# Mutating a minibinder against an RNA 2',3'-cyclic phosphodiesterase

The target is an RNA 2',3'-cyclic phosphodiesterase from Bacillaceae.

Target sequence: MNNKHHFIGVKVSDKVSQVLIGKQEELDVSHYFKKVVSKEDFHLTLLFLGGWEKTHTLWERLKMTLTQRTFSLTLNSIGYFGKEAEPRVIWGGVAQSDALFNLHKNIICLAQESGFPLEKRPFKPHITIAKSLKASSFNQSLYLEQEVSWDVDTLHLFEVNPGKRPMYTSVSKIELSR

Starting binder: SFADFMERQLEQGVVGSSLERLYENPELLDVLPFATLARAAAELGIEEEVARSGDRTPARLRARIRERIDDLF

Co-folded model of the target and the binder:
């Protein structure tokens, strides 16, 4: 038996959500994929904790020690995980951001100090919009015509609720200072 | 190796970063021993479902684990 799954992440603005919904419609993702991410569920994951029993202890430590200020992210691409003709996941990508990567590094460091086992690997920030390909192929052009930016002002502890809408519920948050 | 790292996480009940890596690169399921796949299924809460299935081949187990991981992310 496993605890509820949690992850630390950020939400997108309403404007970015509308752009992502527009891409879902343009790419006809509901025809090709089993799972289409609802606008309430768009997020960028910073650390997936799964069912770790020290999740709330880590989160409280982050609330007490986090000094990250509000920063901007820019949605600048559409990409995929999987094979080019058979993508498993379609996502929105973000422009390189020192603030985002430093935030991720700080969360990772605190998690490691708290006993969360980690391996070195690249951080690949992304906002999933569709997953679980059900068609034999998907050959649509993956591009974003115009970049859109938003302010990240809140860090969330999300709980995963499979089969529900919304699937991801913010159960606690940290408001970043200006 | 990834297999060694994930086995260690499973022993400690702290598998989140391995699950995230599998979400990004599901072909890594192919490098996991069957015993490790079975332990991952237990961690993902699908152990009873897999046990009741009449077909417990490694390929079917990997497919079910992949599907469950996709539900987390």
């Amino acid at each position: 038996m496993n605890n509820k799954h949690h992850f630390i992440g950020v939400k997108v603005s309403d404007k970015v959500s509308q752009v992502l919904i527009g891409k879902q419609e343009e790419l006809d993702v509901s025809h090709y994929f089993k799972k289409v991410v609802s606008k309430e569920d768009f997020h960028l994951t910073l650390l997936f904790l799964g069912g770790w029993e020290k999740t709330h202890t880590l989160w409280e430590r982050l609330k007490m020690t986090l000094t990250q200020r509000t920063f901007s992210l820019t949605l600048n691409s559409i990409g995929y995980f999987g094979k080019e003709a058979e993508p498993r996941v379609i996502w929105g990508g973000v422009a390189q951001s020192d603030a985002l990567f430093n935030l991720h590094k700080n969360i990772i460091c605190l998690a490691q100090e708290s006993g969360f086992p980690l391996e070195k690997r690249p951080f690949k920030p992304h906002i999933t919009i569709a997953k679980s390909l059900k068609a034999s192929s998907f050959n649509q052009s993956l591009y974003l015509e115009q970049e859109v930016s938003w302010d990240v002002d809140t860090l969330h502890l999300f709980e995963v609720n499979p089969g529900k809408r919304p699937m991801y519920t913010s159960v606690s948050k940290i408001e970043l200072s200006r | 190796s990834f297999a060694d790292f994930m086995e260690r996480q499973l022993e400690q009940g702290v598998v989140g970063s391995s699950l995230e890596r599998l979400y990004e690169n599901p072909e890594l399921l192919d490098v996991l021993p069957f015993a490790t796949l079975a332990r991952a299924a237990a961690e993902l809460g699908i152990e009873e479902e897999v046990a009741r299935s009449g077909d417990r081949t490694p390929a079917r187990l990997r497919a079910r684990i992949r599907e469950r991981i996709d539900d987390l992310f």

Every structure and outcome here is a computer prediction, not a laboratory measurement.

## 1. S17F + E24D

In the binder's second helix, S17 hydrogen-bonds to the backbone of target P117, while E24 rests on target F81 and forms a salt bridge with R121. With S17F + E24D, predicted binding stays about the same, so the starting design remains the reference, the best design so far.

F17 gives up the hydrogen bond but spreads across target F116, L118, E119 and R121. The shorter D24 keeps the salt bridge and loses F81. Gains and losses may cancel.

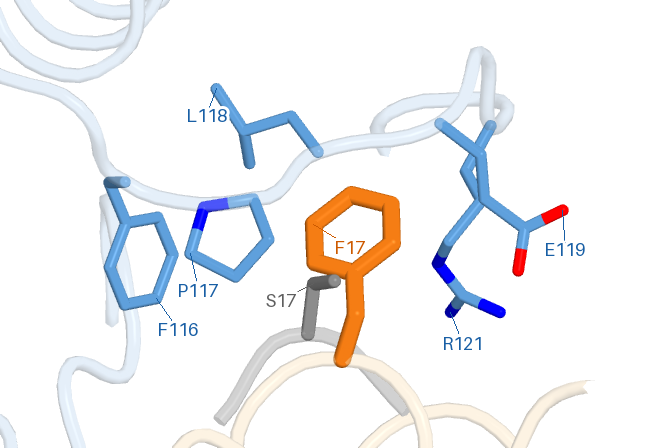
S17F beside target F116, P117, L118, E119 and R121, with the old side chain gray, the new one orange and target residues blue. Here and below, any dashes link polar atoms that lie close in one sampled model; the text counts only contacts that most of the models share.

## 2. G16F + L72M

Binder G16, in helix 2, grazes target F48, L49, G50 and F116. L72, in helix 6, sits against target H5 and F48. The complex bearing G16F + L72M is likely looser than the reference.

No reliable pose emerges. A ring may not fit where glycine lies so close to the target, but the methionine could also be responsible.

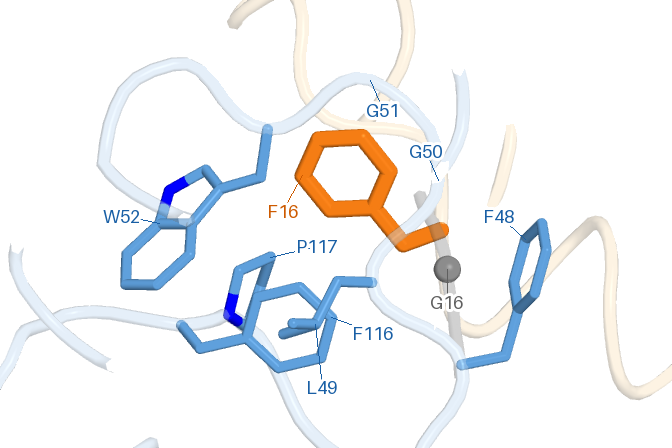
G16F with target F48, L49, G50 and F116 among the surrounding residues.

## 3. L22M

Binder L22, in helix 2, has no lasting contact with the target. L22M yields a binder predicted to grip just as firmly as the reference, which stays in place.

M22 only brushes target R88. Exchanging similar hydrophobic side chains at the fringe probably changes little.

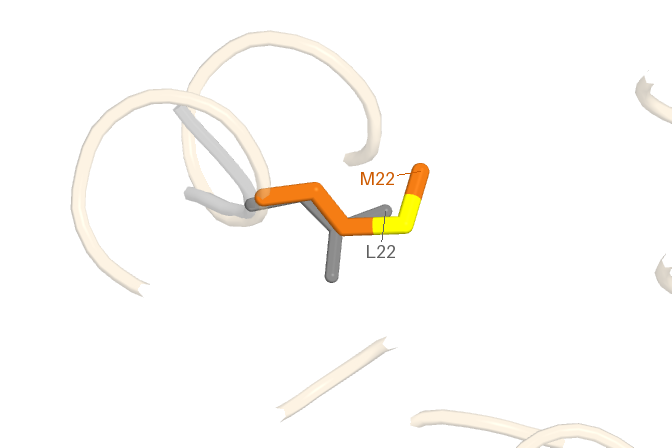
L22M, with no target residue near enough to draw.

## 4. V14Y

Binder V14 sits in the loop after helix 1, against target W52, F116 and P117. In the V14Y variant, predicted recognition is about equal to that of the reference, and the mutation is not kept.

Tyrosine meets the same residues as valine. The patch seems to have room for a ring without rewarding the bulk.

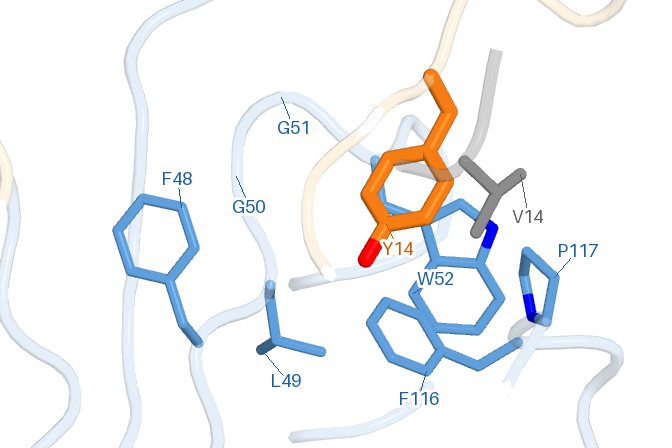
V14Y near target W52, F116 and P117.

## 5. E20Q + E24M + D70W + D71V

Binder E20 and E24 both pair with target R121, and lie against F48 and F81 respectively. In helix 6, D70 pairs with target R88 and hydrogen-bonds to K131 and S132, while D71 pairs with K35. The binder with all four mutations is predicted to underperform the reference.

It has no dependable pose. Removing so many acids opposite a basic surface is a plausible cause, though no single mutation can be blamed.

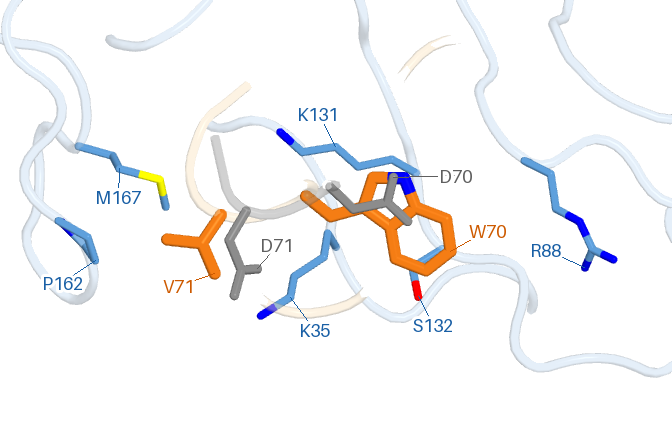
D70W and D71V near target K35, R88, K131 and S132.

## 6. E20Q

On its own, E20Q replaces the binder glutamate that lies against target F48 and pairs with R121. Predicted binding is greatly improved, and this becomes the reference.

Q20 loses the salt bridge but stays on F48 and hydrogen-bonds to its backbone. Nearby, binder E24 gains contact with target H126, and P26 with F81 and G82. A neutral amide probably suits this spot because it can donate a hydrogen bond and avoids pressing a charge against a hydrophobic ring. Mutant 5's loss therefore likely involves its other mutations.

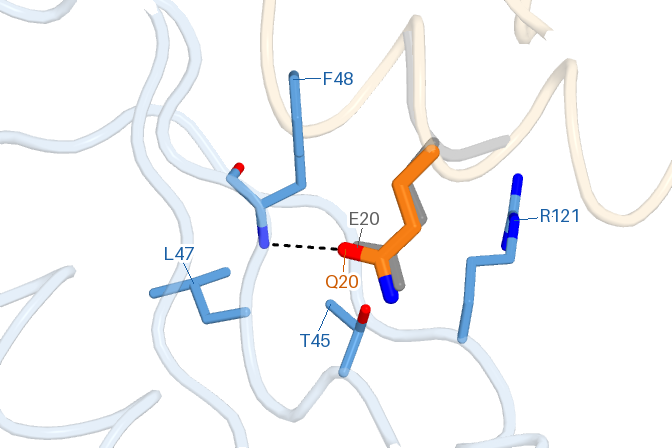
E20Q beside target T45, L47, F48 and R121.

## 7. L72A

Binder L72, next to the C-terminal residue, nestles against target H5 and F48. If L72A is introduced, binding is expected to weaken.

Alanine still touches F48 but no longer reaches H5, and a salt bridge between binder E67 and target K34 also disappears. Leucine probably fills space that a methyl group leaves empty.

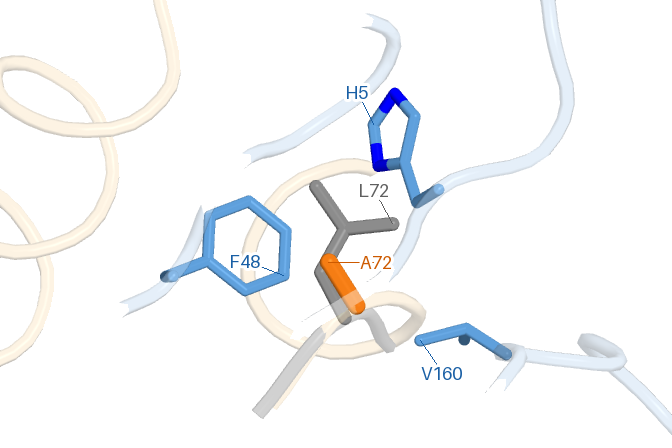
L72A with target H5, F48 and V160.

## 8. F5V + F73M

Binder F5, in helix 1, covers target P117, L118 and E119. The terminal F73 leans on target F48, and its backbone hydrogen-bonds to Y168. The complex bearing F5V + F73M is likely tighter, so both mutations enter the reference.

V5 touches only E119, M73 keeps its predecessor's contacts, and binder S17 settles against target L118. Neither aromatic ring seems essential, but the contacts do not clearly explain the gain or show which mutation supplies it.

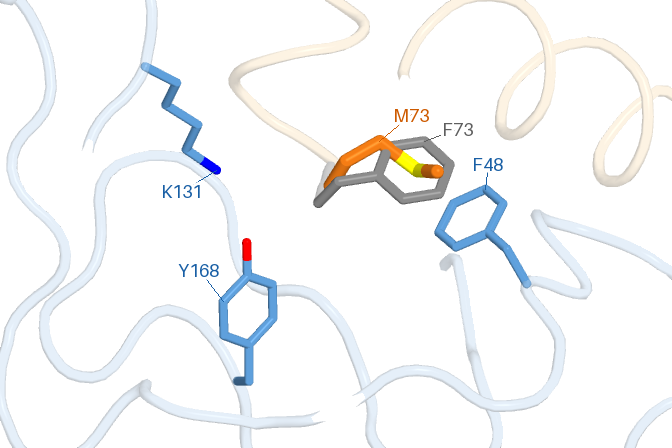
F73M beside target F48, K131 and Y168.

## 9. R21Q + E24R + N25R + D70Y

Binder R21 pairs with target E119, E24 with R121, and D70 with R88. N25, just past helix 2, skims target K124. Together, these mutations yield a binder predicted to grip less firmly than the reference.

Those salt bridges all vanish, and R25 brings a positive charge close to target R121. Q21 and R24 find hydrogen bonds and Y70 lies against target K35, V89, K131 and S132, but this apparently cannot offset the poorer charge match.

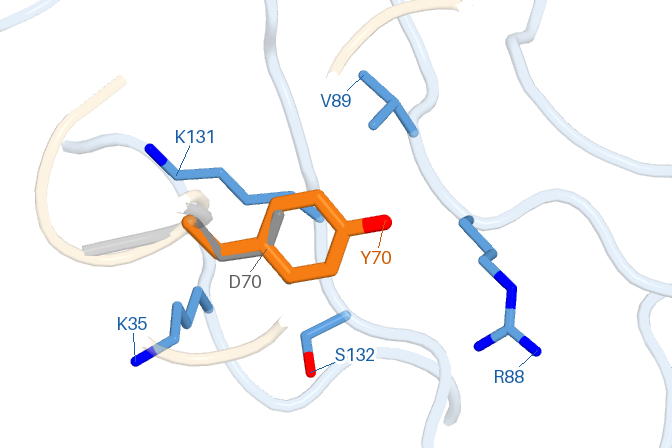
D70Y among target K35, R88, V89, K131 and S132.

## 10. V14F + Q20T + R21K + E24D

Binder V14 occupies the target's W52, F116 and P117 patch. Q20 now only grazes target T45, F48 and R121, while R21 pairs with E119 and E24 with R121. In this variant, predicted recognition is far poorer than in the reference.

The pose shifts. K21 and D24 keep their salt bridges, but F14 loses target F116, D24 loses F81 and K124, and T20 leans on R121. Binder Y23 also swaps its hydrogen bond from target T128 to H126. Keeping the charges is apparently not enough when the fit changes.

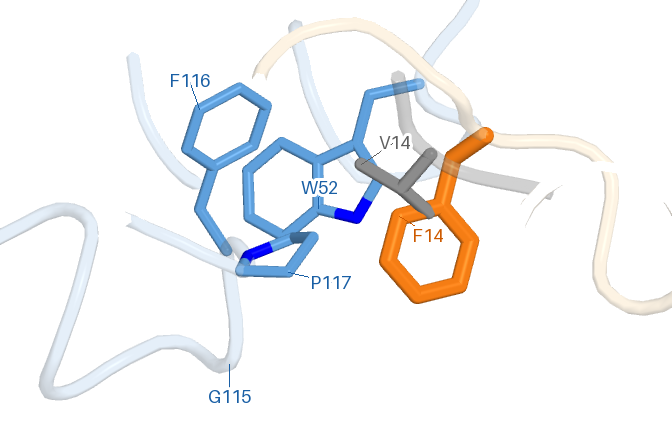
V14F next to target W52, G115, F116 and P117.

## 11. S17V + E43A

Binder S17 rests on target L118, while E43, in helix 4, makes no consistent target contact. The binder with S17V + E43A is predicted to fall short of the reference.

V17 touches target F116, L118 and E119, and A43 stays clear of the interface. The wider contact does not explain the loss, though valine's branch close to the backbone can be awkward in a helix.

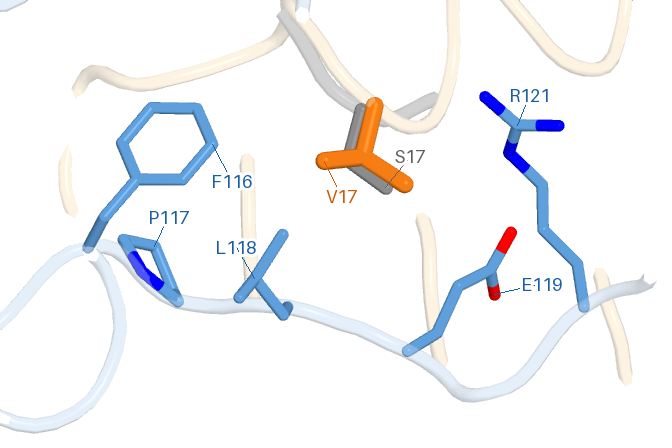
S17V with target F116, L118, E119 and their neighbors.

## 12. S17L + E24V + N25Q + L72T

Binder S17 touches target L118, and E24 meets F81, K124 and R121. N25 brushes target K124, and L72 sits on H5. Predicted binding under these mutations is severely impaired.

No trustworthy pose results. Losing E24's charge and shrinking L72 are both suspects, the latter echoing L72A, but the effects cannot be separated.

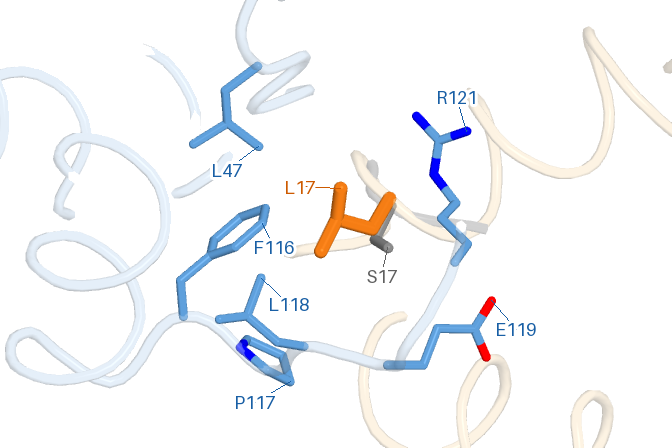
S17L near target F116, P117, L118, E119 and R121.

## 13. S17V

Here the only change is to binder S17, the small polar residue against target L118. If S17V is introduced, binding is expected to weaken sharply.

V17 touches F116 in place of L118. Valine is thus unfavorable even without E43A, which may have softened the loss in mutant 11. Because phenylalanine was tolerated in mutant 1, the problem is more likely valine's branched shape than its size or hydrophobicity.

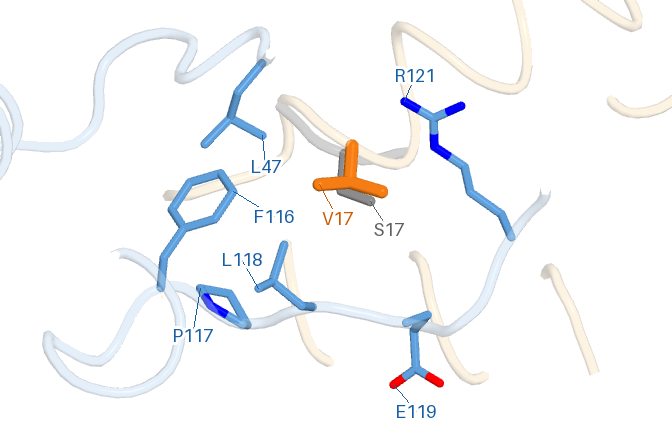
S17V beside target F116, P117 and L118.

## 14. V14A + P26G + E43A + E67D

Binder V14 lies on target W52, F116 and P117, and P26, in helix 3, on F81, G82 and R88. Neither E43 nor E67, in helix 6, holds a stable target contact. The complex bearing these mutations is likely tighter, and all four join the reference.

A14 keeps valine's contacts, G26 only skims target R88, and A43 grazes N2 and H5. D67 forms salt bridges with target K34 and K35, although binder D70 loses its own with R88. Pairing with the lysines is an appealing explanation, but credit belongs to the set.

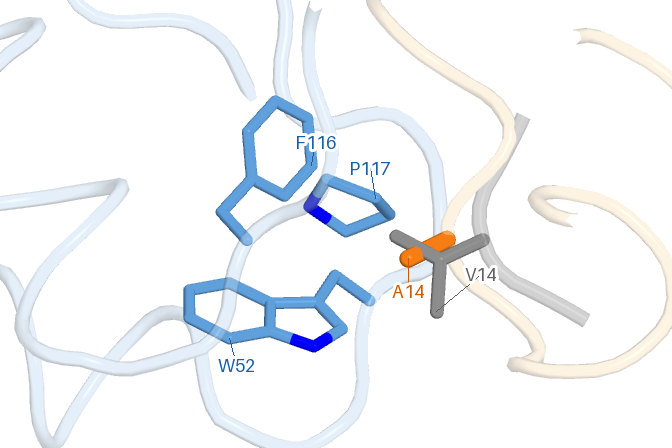
V14A against target W52, F116 and P117.

## 15. L44R

Binder L44, in helix 4, lightly touches target N2 and H5. L44R yields a binder predicted to grip far less firmly than the reference.

No convincing pose is found. So slight a contact hardly explains the loss; leucine may support the binder's own fold, or arginine may fit poorly near the target's N-terminus.

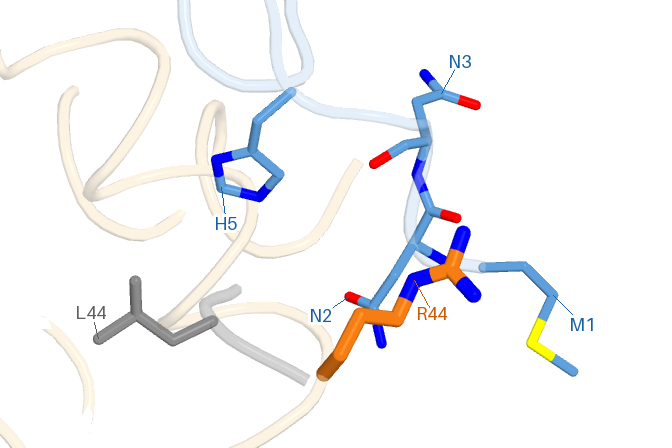
L44R laid onto the reference pose, near target M1, N2, N3 and H5.

## 16. L19E + D70E

Binder L19, in helix 2, brushes target H5 and F48. D70 lies against target K35 and hydrogen-bonds to K131 and S132. In the L19E + D70E variant, predicted recognition is much poorer than in the reference.

E19 presses a charge against F48, the kind of contact E20Q removed. E70 gains a salt bridge with target R88 but loses K35 and S132. Either change could be costly.

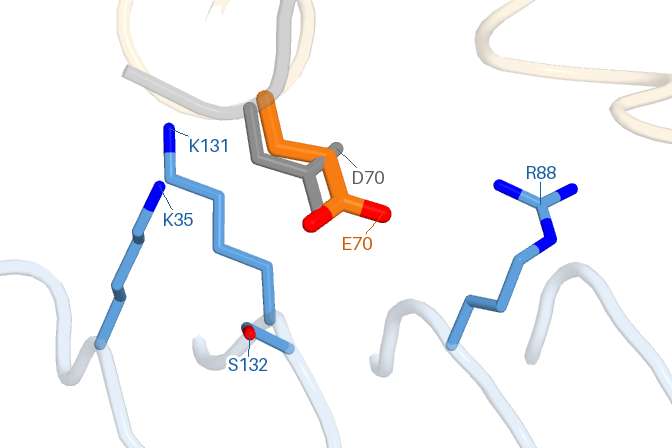
D70E with target K35, R88, K131 and S132.

## 17. L22K + L72F

Binder L22 just reaches target R88, while L72 now fits against H5 and V160. The binder with L22K + L72F is predicted to underperform the reference by a wide margin.

Its pose cannot be placed reliably. Lysine may repel R88 or disturb the binder's packing, and phenylalanine may crowd the space that leucine fills.

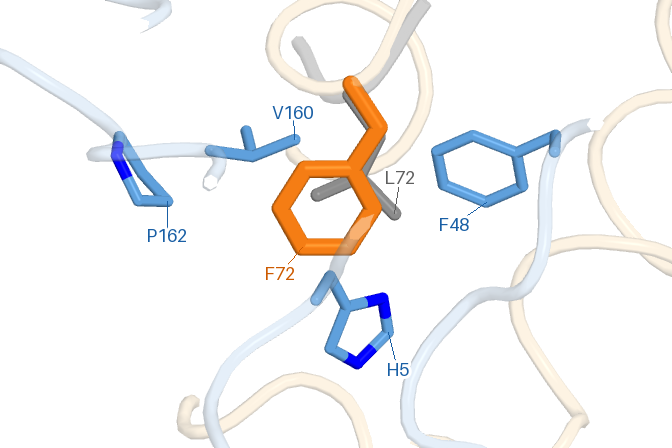
L72F among target H5, F48, V160 and P162.

## 18. Q20M

Binder Q20 makes only glancing contact with target T45, F48, R121 and H126. Predicted binding under Q20M is preserved, and the reference is unchanged.

M20 settles against T45 and F48. Since methionine cannot donate glutamine's side-chain hydrogen bond, the earlier benefit of E20Q may owe more to removing the charge.

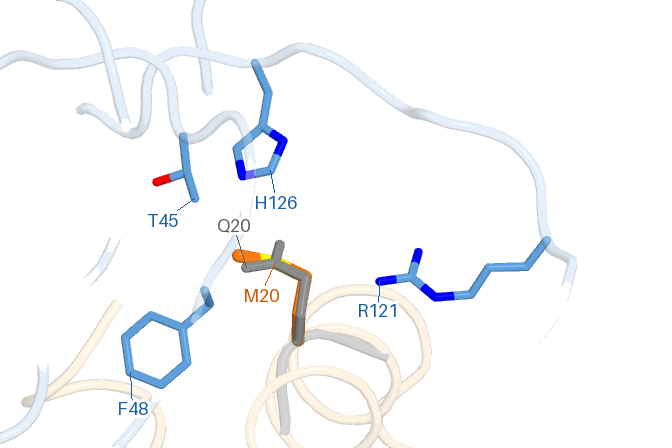
Q20M beside target T45, F48, R121 and H126.

## What the predictions favor

The best design is mutant 14, which carries F5V + V14A + E20Q + P26G + E43A + E67D + F73M. Its interface is modelled with confidence, and its predicted binding is far better than that of the starting design.

Final binder: SFADVMERQLEQGAVGSSLQRLYENGELLDVLPFATLARAAAALGIEEEVARSGDRTPARLRARIRDRIDDLM

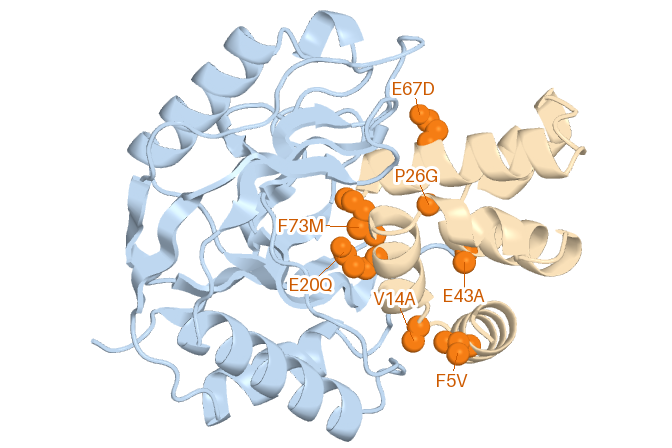
The final complex, with the target pale blue, the binder pale orange and side chains that differ from the start as orange spheres.

Around target F48, the predictions favor uncharged side chains: glutamine or methionine at binder position 20, leucine at 19 and 72, and methionine at 73, whose backbone bonds to target Y168. Binder Y23, never mutated, lies against target F81, V89 and K131 and hydrogen-bonds to R88 and T128.

The target's basic residues appear to suit acids. Binder E24 pairs with R121, D67 with K34 and K35, and D71 with K35, while D70 hydrogen-bonds to K131 and S132. Along target W52 and F116 to E119, small residues suffice: valine at binder position 5, alanine at 14 and serine at 17.

The clearest things to avoid are valine at binder position 17, glutamate at 20, arginine at 44 and alanine at 72. Evidence from combined mutations also cautions against bulk at 16, an acid at 19, and positive charges facing target R88 or R121.